The target was a BNR/Asp-box repeat protein from Bacteroidales: MPQLVTCGSEFLRINAQKNSIEYSSNGGRTWHNRFCMSSVGTFRDLLVMGADLFAATSKGLYWSRNGGATWVTRYNNSAVGEFQTLATDGAVLLAGTSKGLFASRNQGMTWERRR

The starting design was a minibinder of 94 residues: HSEEEEEEEEKRRLVREIKEFAREVESIKSLDELQIRASEFFKKIMKVAKAGRFIELYLKMKGRLQKLLQRSKSIDKEKVREILREYVEKFEEA

In silico complex, binder last:
Amino acid sequence: MPQLVTCGSEFLRINAQKNSIEYSSNGGRTWHNRFCMSSVGTFRDLLVMGADLFAATSKGLYWSRNGGATWVTRYNNSAVGEFQTLATDGAVLLAGTSKGLFASRNQGMTWERRR
Amino acid sequence: HSEEEEEEEEKRRLVREIKEFAREVESIKSLDELQIRASEFFKKIMKVAKAGRFIELYLKMKGRLQKLLQRSKSIDKEKVREILREYVEKFEEA
């Protein structure tokens, strides 16, 4: 399954071949580039949580407040392993990492192992 | 009444959602439609899953499906259903 999320009135997705973020404002009929800089590493997953957009990348967890147009490092400590997949229950940010399941109650700033 | 009973019911609901999505895949005509339907499926699962072992299995399933679709330019419905079926078994055994 490609990484597609709804963010505001847009769909966002990872283009894995270009390692870019694309958006669609017409229900996925056409797609446009939004972000294609390699500074964040390889995109692995996207997650919308409220007004926040998160990306799991090869360089850590990144955060965007503007629909993926710019990205800021939110967490890059190797203690939790490599971020691979993201999820949320509406309140808690969850990550599948190379070291297991982790949770953050503060939008990705600190992480605890979750069993 | 116990956590075990709640988790067993949670497991049954999760398995039911996965099987329903596997049936929906049969009618999907494009990769874009699959992306939209999968996003809806993932949201449904996260409303139900509470136990950490089920959340972990779900994230592994999600990651595996995502890797499959990154490699293809078209839908391999048979492989998608195979992965979903594999994880139904893993959920039932967890």
């Amino acid at each position: 399954m490609p990484q597609l999320v709804t963010c505001g009135s847009e769909f966002l997705r990872i283009n894995a071949q270009k390692n870019s973020i694309e958006y669609s404002s017409n229900g996925g009929r056409t797609w446009h580039n939004r972000f294609c800089m390699s500074s964040v590493g390889t995109f692995r997953d996207l997650l919308v949580m409220g007004a926040d957009l998160f990306a799991a990348t090869s360089k850590g967890l990144y955060w965007s407040r503007n629909g993926g147009a710019t990205w800021v490092t939110r967490y890059n400590n190797s203690a939790v392993g490599e971020f691979q997949t993201l999820a949320t229950d509406g309140a808690v940010l969850l990550a599948g990492t190379s070291k297991g399941l982790f949770a953050s109650r503060n939008q990705g700033m600190t992480w605890e192992r979750r069993r | 009444h116990s956590e075990e009973e709640e988790e067993e019911e949670e497991k049954r609901r999760l398995v039911r959602e996965i099987k329903e999505f596997a049936r929906e895949v049969e009618s999907i005509k494009s990769l874009d439609e699959l992306q939209i339907r999968a996003s809806e499926f993932f949201k449904k699962i996260m409303k139900v899953a509470k136990a950490g072992r089920f959340i972990e299995l779900y994230l592994k399933m999600k990651g595996r499906l995502q890797k499959l679709l990154q490699r293809s330019k078209s839908i391999d419905k048979e492989k998608v259903r195979e992965i979903l079926r594999e994880y139904v078994e893993k959920f039932e055994e967890a």

The site comprised several of the target's strands and its N-terminal loop. From binder helix 2, I36 met target F11, M46 met target A87, and D32 paired with target R13. From helix 3, I55 lay against target L94 and L101, L59 against target T85, and K62 paired with target D45. Side chains from both helices surrounded target M1.

Every structure described here was computed, and every outcome was inferred from those models rather than measured. Each step made one substitution in the template, the best design so far, which was replaced only when a variant improved on it.

## Step 1: M46A

M46A, in helix 2, lowered predicted affinity. The methionine had rested on target A87, and with alanine the binder could no longer be placed reliably. A methyl group was probably too short to maintain this nonpolar contact, and the starting design remained the template.

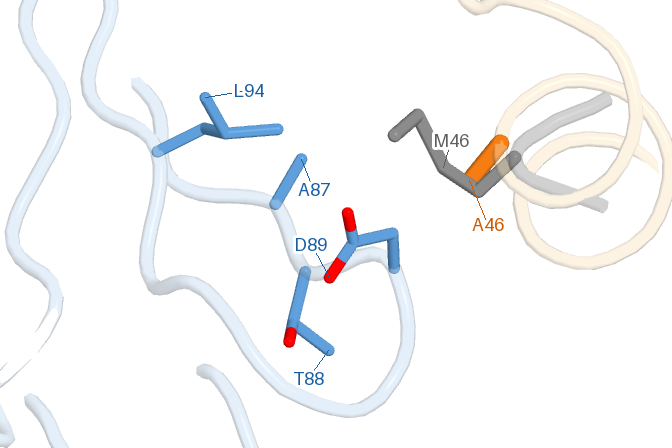
M46A is laid onto the template's pose, with the old side chain gray, the new one orange, and target A87, T88, D89 and L94 blue. In every panel, a dashed line is a polar contact in that particular model; the description keeps to bonds found in a majority of the models.

## Step 2: L69I

In the loop after helix 3, L69I was predicted to be harmless. Isoleucine kept leucine's contact with target M1 and added P2, while binder L59 reached target G96. The extra contacts brought no clear advantage, so leucine stayed.

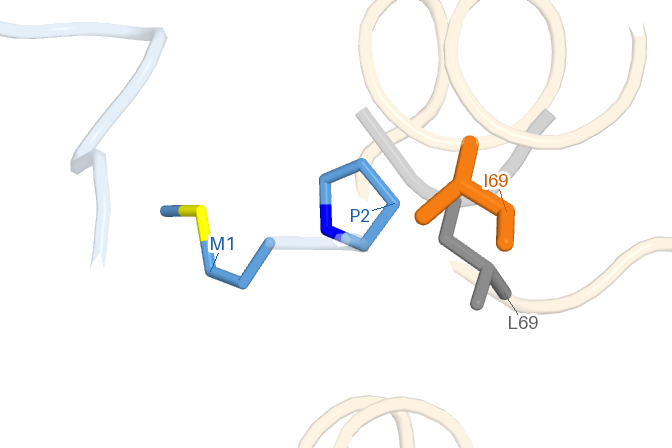
L69I is shown beside target M1 and P2.

## Step 3: L65F

Predicted affinity was lower with L65F, in helix 3. Leucine had lain against target M1, whereas the variant had no dependable binding pose. The larger, rigid ring may have crowded the side chains gathered around that methionine.

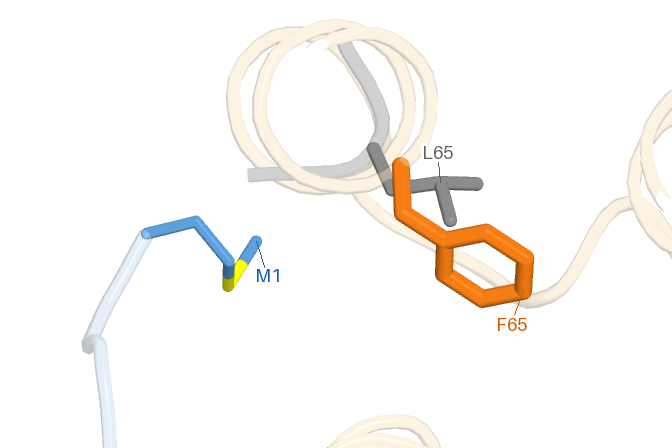
L65F is shown with target M1.

## Step 4: L34A

L34A, in helix 2, left predicted affinity about the same and was not kept. Leucine had touched target M1, and alanine made no lasting contact with the target. This part of the packing around M1 therefore appeared dispensable.

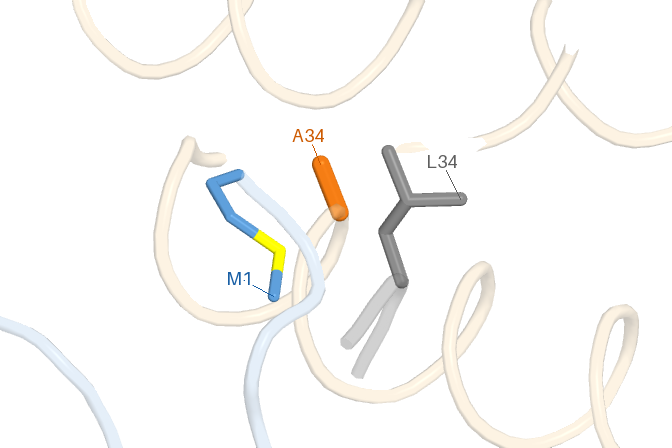
Target M1 is drawn alongside L34A.

## Step 5: Q35V

The helix 2 substitution Q35V was predicted to be harmful. Glutamine had leaned on target L4, but the valine variant's placement was uncertain. Valine is shorter, has no side-chain hydrogen-bonding group and suits helices less well, and any of these could have mattered.

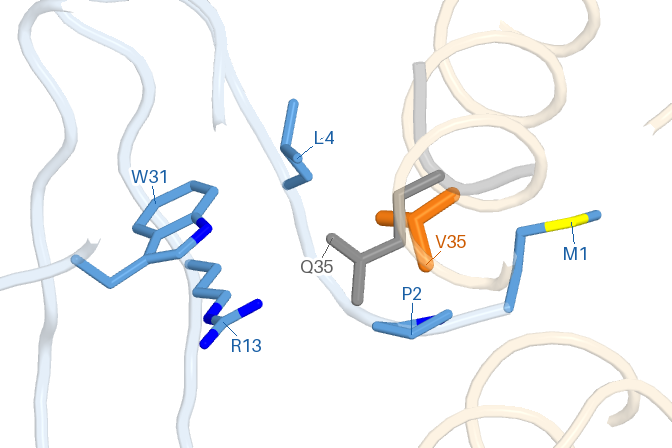
Q35V is overlaid on the template's pose near target M1, P2, L4, R13 and W31.

## Step 6: K62H

K62H, in helix 3, gave lower predicted affinity. Lysine had formed both a salt bridge with target D45 and a hydrogen bond to the backbone of target L86. No trustworthy pose emerged with histidine, which, being shorter and mostly uncharged, probably could not serve both partners.

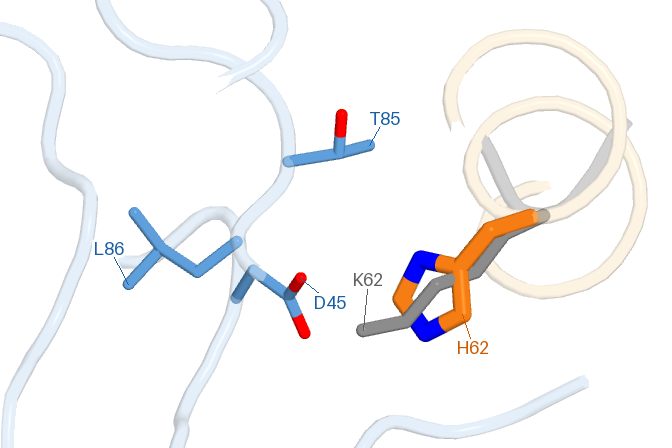
K62H is superimposed on the template's pose with target D45, T85 and L86.

## Step 7: L59H

Also in helix 3, L59H was predicted to be harmful. Leucine had sat against target T85, and the variant's binding geometry was left unresolved. A polar ring may have been a poor replacement for an aliphatic side chain lying on the strand surface.

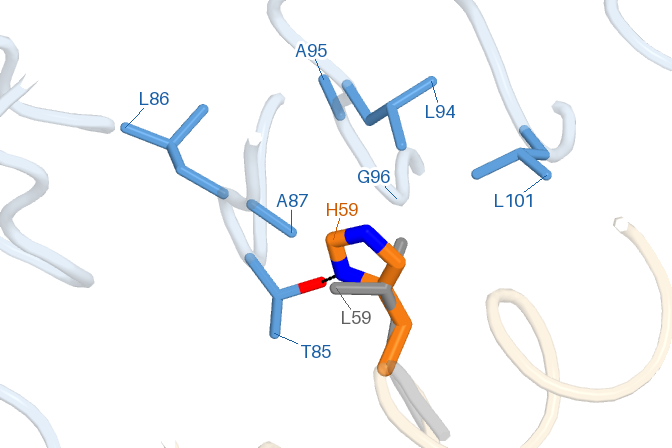
L59H is shown among target T85, L86, A87, L94, A95, G96 and L101.

## Step 8: A38V

With A38V, in helix 2, predicted affinity was lower. Alanine had contacted target M1, and no convincing complex was obtained with valine. As at binder position 65, the result suggested limited room for added bulk. The starting design was still the template.

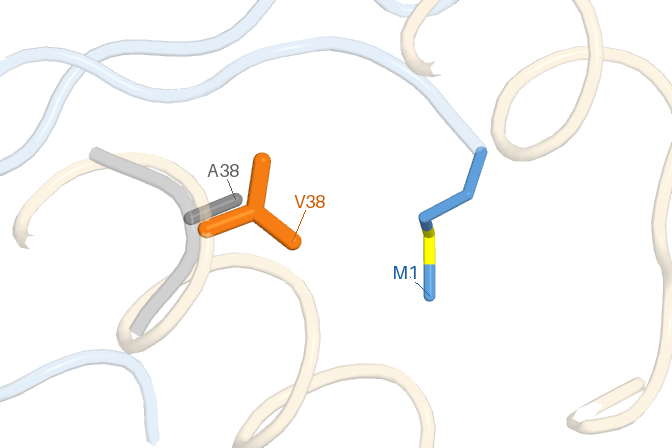
A38V is drawn next to target M1.

## Step 9: D32L

Predicted affinity was far higher with D32L, in helix 2. Aspartate's salt bridge with target R13 gave way to leucine packing against target G28, and binder Q66 gained a backbone-to-backbone hydrogen bond with target M1.

Glycine leaves its backbone accessible to a nonpolar side chain, and covering that surface may have been worth more than an ion pair competing with water. The L32 variant became the template.

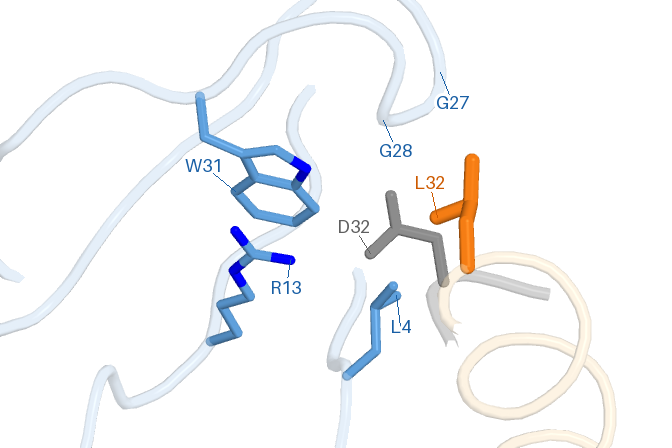
D32L is shown with target L4, R13, G27, G28 and W31.

## Step 10: I55M

I55M, in helix 3, was predicted to be very harmful. Isoleucine had spanned target L94 and L101, while methionine retained only L94. Binder K50 also lost its backbone hydrogen bond to target R114, and binder L65 and L69 parted from target M1 and P2, respectively. The branched isoleucine may have seated the helix in a way that flexible methionine could not.

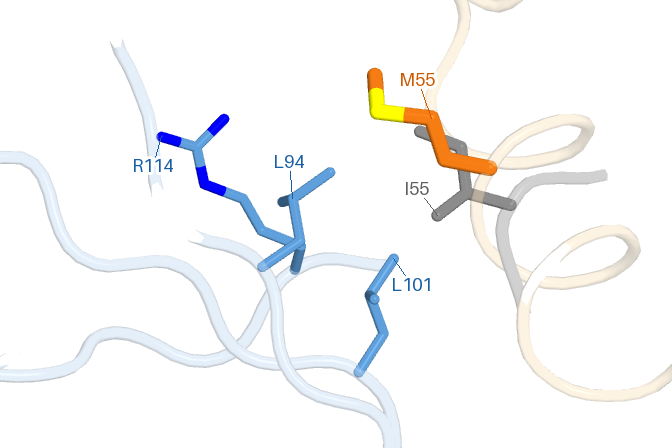
I55M appears beside target L94, L101 and R114.

## Step 11: G52D

Near the start of helix 3, G52D gave far higher predicted affinity. Glycine had only grazed target L101. Aspartate lay against target L101, R114 and R115 and formed a salt bridge with R114. Binder E56 and L59 gained contacts with target R115 and G96, respectively, although binder K50 lost its backbone bond to R114.

An acidic side chain beside two arginines plausibly supplied both charge complementarity and contact surface. D52 joined L32 in the template.

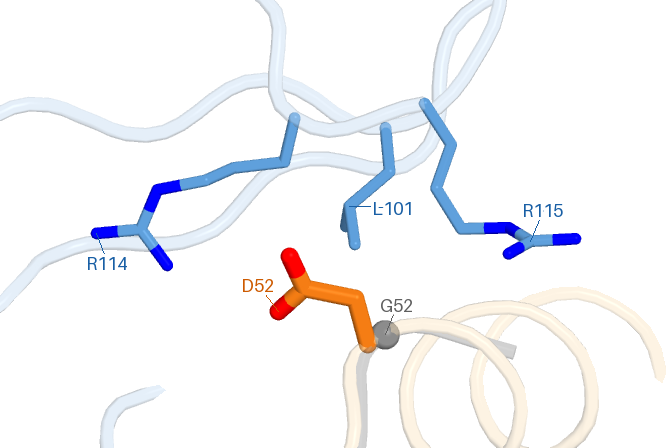
G52D is shown with target L101, R114 and R115.

## Step 12: Q35L

Q35L lowered predicted affinity. In this template, glutamine touched target L4 and hydrogen-bonded to target R13. Leucine contacted target M1, P2 and L4 but lost the hydrogen bond, and binder L34 drew away from M1. Together with Q35V, this suggested that nonpolar packing could not replace the amide here.

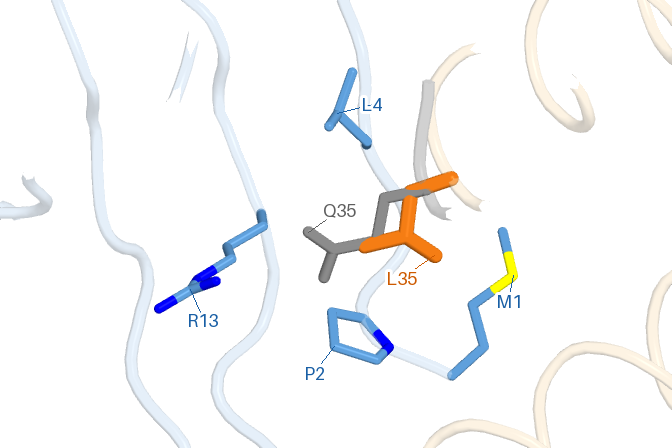
Q35L is drawn with target M1, P2, L4 and R13.

## Step 13: L31F

L31F, in helix 2, was predicted to be harmless but was not adopted. Leucine had made no persistent target contact, and phenylalanine merely brushed target M1. Binder Q35 gained a hydrogen bond to the M1 backbone, and binder A38 and F42 met target P2, while A38's packing and binder L65's backbone bond with M1 disappeared. These exchanges apparently balanced out.

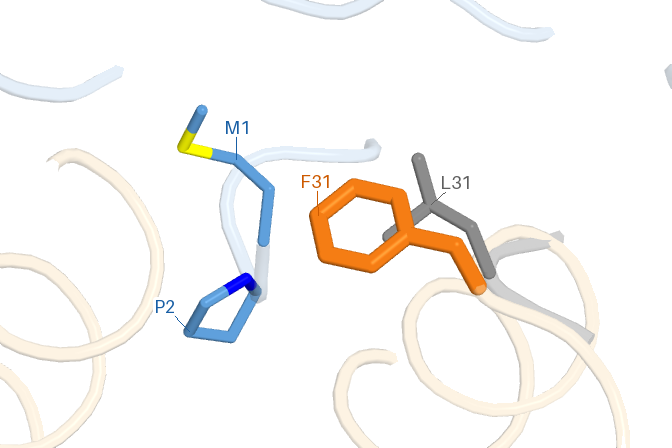
L31F is shown near target M1 and P2.

## Step 14: L69F

Predicted affinity hardly moved with L69F, and the template kept its leucine. That residue had touched target M1 and P2, whereas phenylalanine touched only M1. Binder L65 and Q66 lost their backbone hydrogen bonds with M1, which suggested that these bonds were not essential.

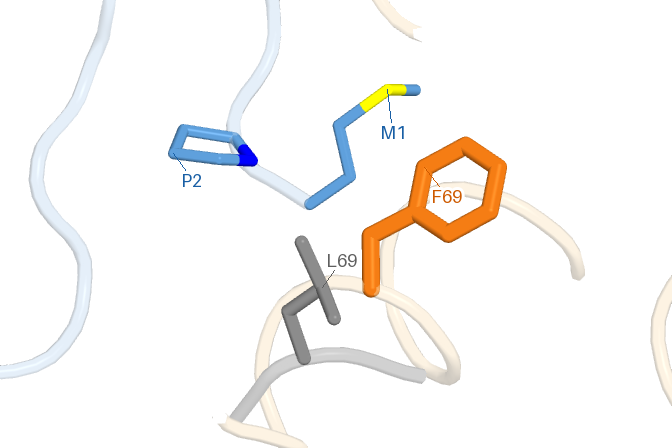
Target M1 and P2 are drawn beside L69F.

## Step 15: S39V

In helix 2, S39V made no clear difference to predicted affinity. Serine's hydrogen bond to the backbone of target L4 was exchanged for nonpolar contact with the same residue. Neither interaction seemed preferable, and serine stayed.

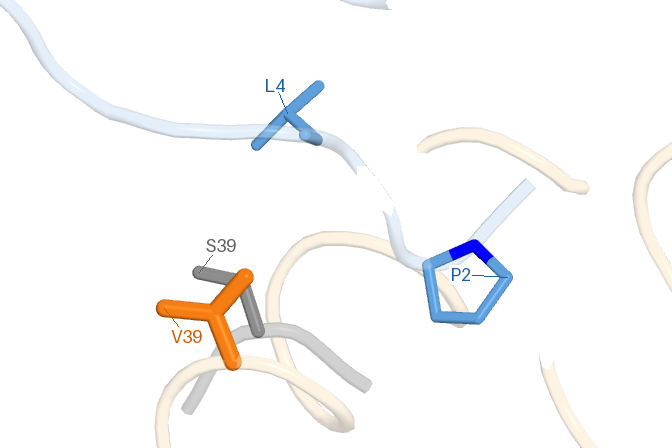
S39V appears with target P2 and L4.

## Step 16: M46H

Predicted affinity was far lower with M46H. Histidine preserved methionine's contact with target A87, added T88, and hydrogen-bonded to the backbones of target T88 and D89. Binder Q66 lost its backbone bond with target M1, but that loss had been tolerated with L69F.

The contacts alone did not explain so large a decline. Taken with M46A, it suggested a need for a long nonpolar side chain, perhaps because burying a polar ring cost more than its hydrogen bonds returned.

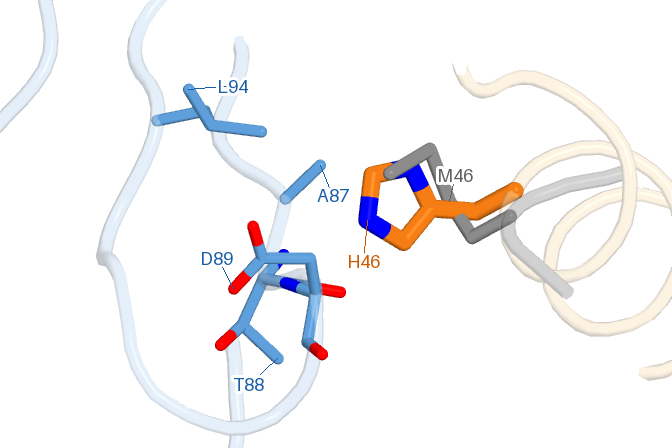
M46H is shown with target A87, T88, D89 and L94.

## Step 17: S39G

S39G was predicted to be harmless, and the template was unchanged. Glycine gave up serine's hydrogen bond to target L4 and held no regular contact in its place, while binder Q66 lost its backbone bond with target M1. With both valine and glycine tolerated, the serine hydroxyl appeared to contribute little.

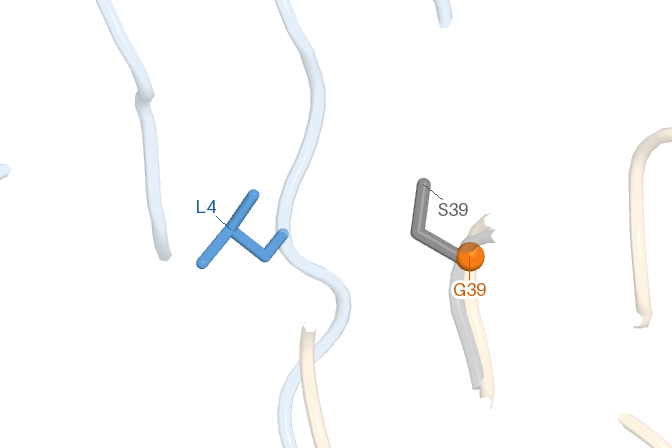
S39G is drawn beside target L4.

## Step 18: R53Y

R53Y, in helix 3, left predicted affinity essentially level and was not carried forward. Tyrosine rested against target R115, which arginine had scarcely reached, but binder L59 lost contact with target G96. The gain and loss may have offset each other.

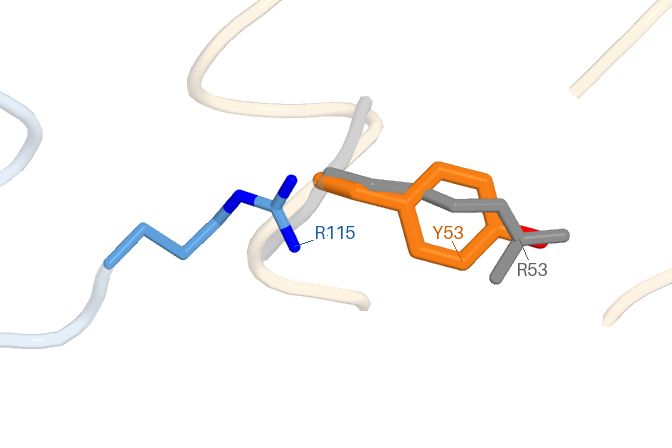
R53Y is shown next to target R115.

## Step 19: L69R

The loop substitution L69R was predicted to be helpful and entered the template. Leucine had contacted target M1 and P2, yet arginine had no consistent target partner. Instead, binder L68 gained a backbone-to-backbone hydrogen bond with target M1, and binder Q70 met target P2 while losing a backbone hydrogen bond to target Q17.

The benefit was probably indirect. Isoleucine and phenylalanine had stayed against M1 to no advantage, whereas arginine, readily solvated, may have let its neighbours settle against the target's N-terminus.

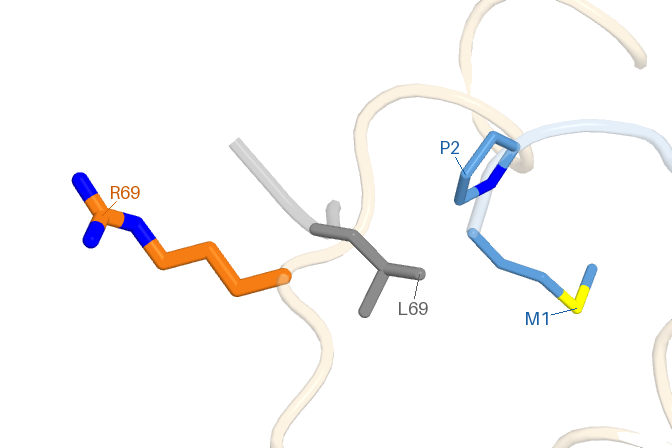
L69R is shown with target M1 and P2.

## The resulting design

The best design combined D32L, G52D and L69R: HSEEEEEEEEKRRLVREIKEFAREVESIKSLLELQIRASEFFKKIMKVAKADRFIELYLKMKGRLQKLRQRSKSIDKEKVREILREYVEKFEEA

Its predicted affinity was far higher than that of the starting design, and its interface was modelled with confidence.

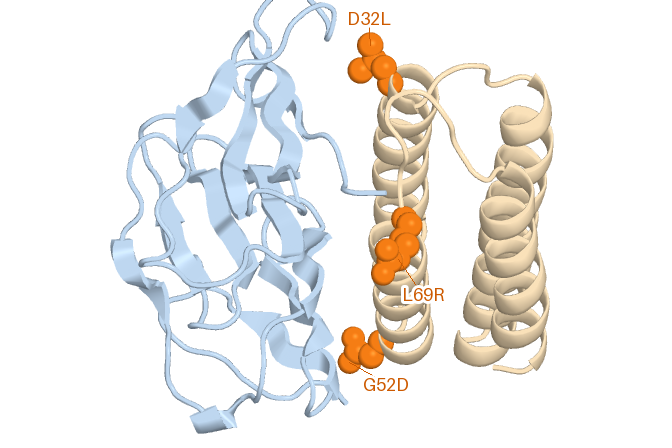
The whole final complex is shown with the target pale blue, the binder pale orange, and side chains that differ from the start as orange spheres.

The predictions favored nonpolar contacts on the target's strands, supported by matched charges. The nonpolar part came from a long binder M46 on target A87, a branched I55 across target L94 and L101, and an aliphatic L59 over target T85, L86 and G96. The charges were binder K62, reaching target D45 and the L86 backbone, and an acidic binder D52 beside target R114 and R115. Elsewhere on the binder, the models preferred leucine at 32 against target G28, a hydrogen-bonding glutamine at 35, which ended up bonded to the target P2 backbone, and arginine at 69, whose neighbours held the target's N-terminus.

The predictions disfavored histidine at binder positions 46, 59 and 62, alanine at 46, methionine at 55, aliphatic replacements at 35, and added bulk at 38 or 65 near target M1. Positions 31, 34, 39 and 53 tolerated the substitutions tried. Added contacts alone were a poor guide to predicted affinity, which seemed to depend more on whether a side chain's shape and polarity suited the surface it met.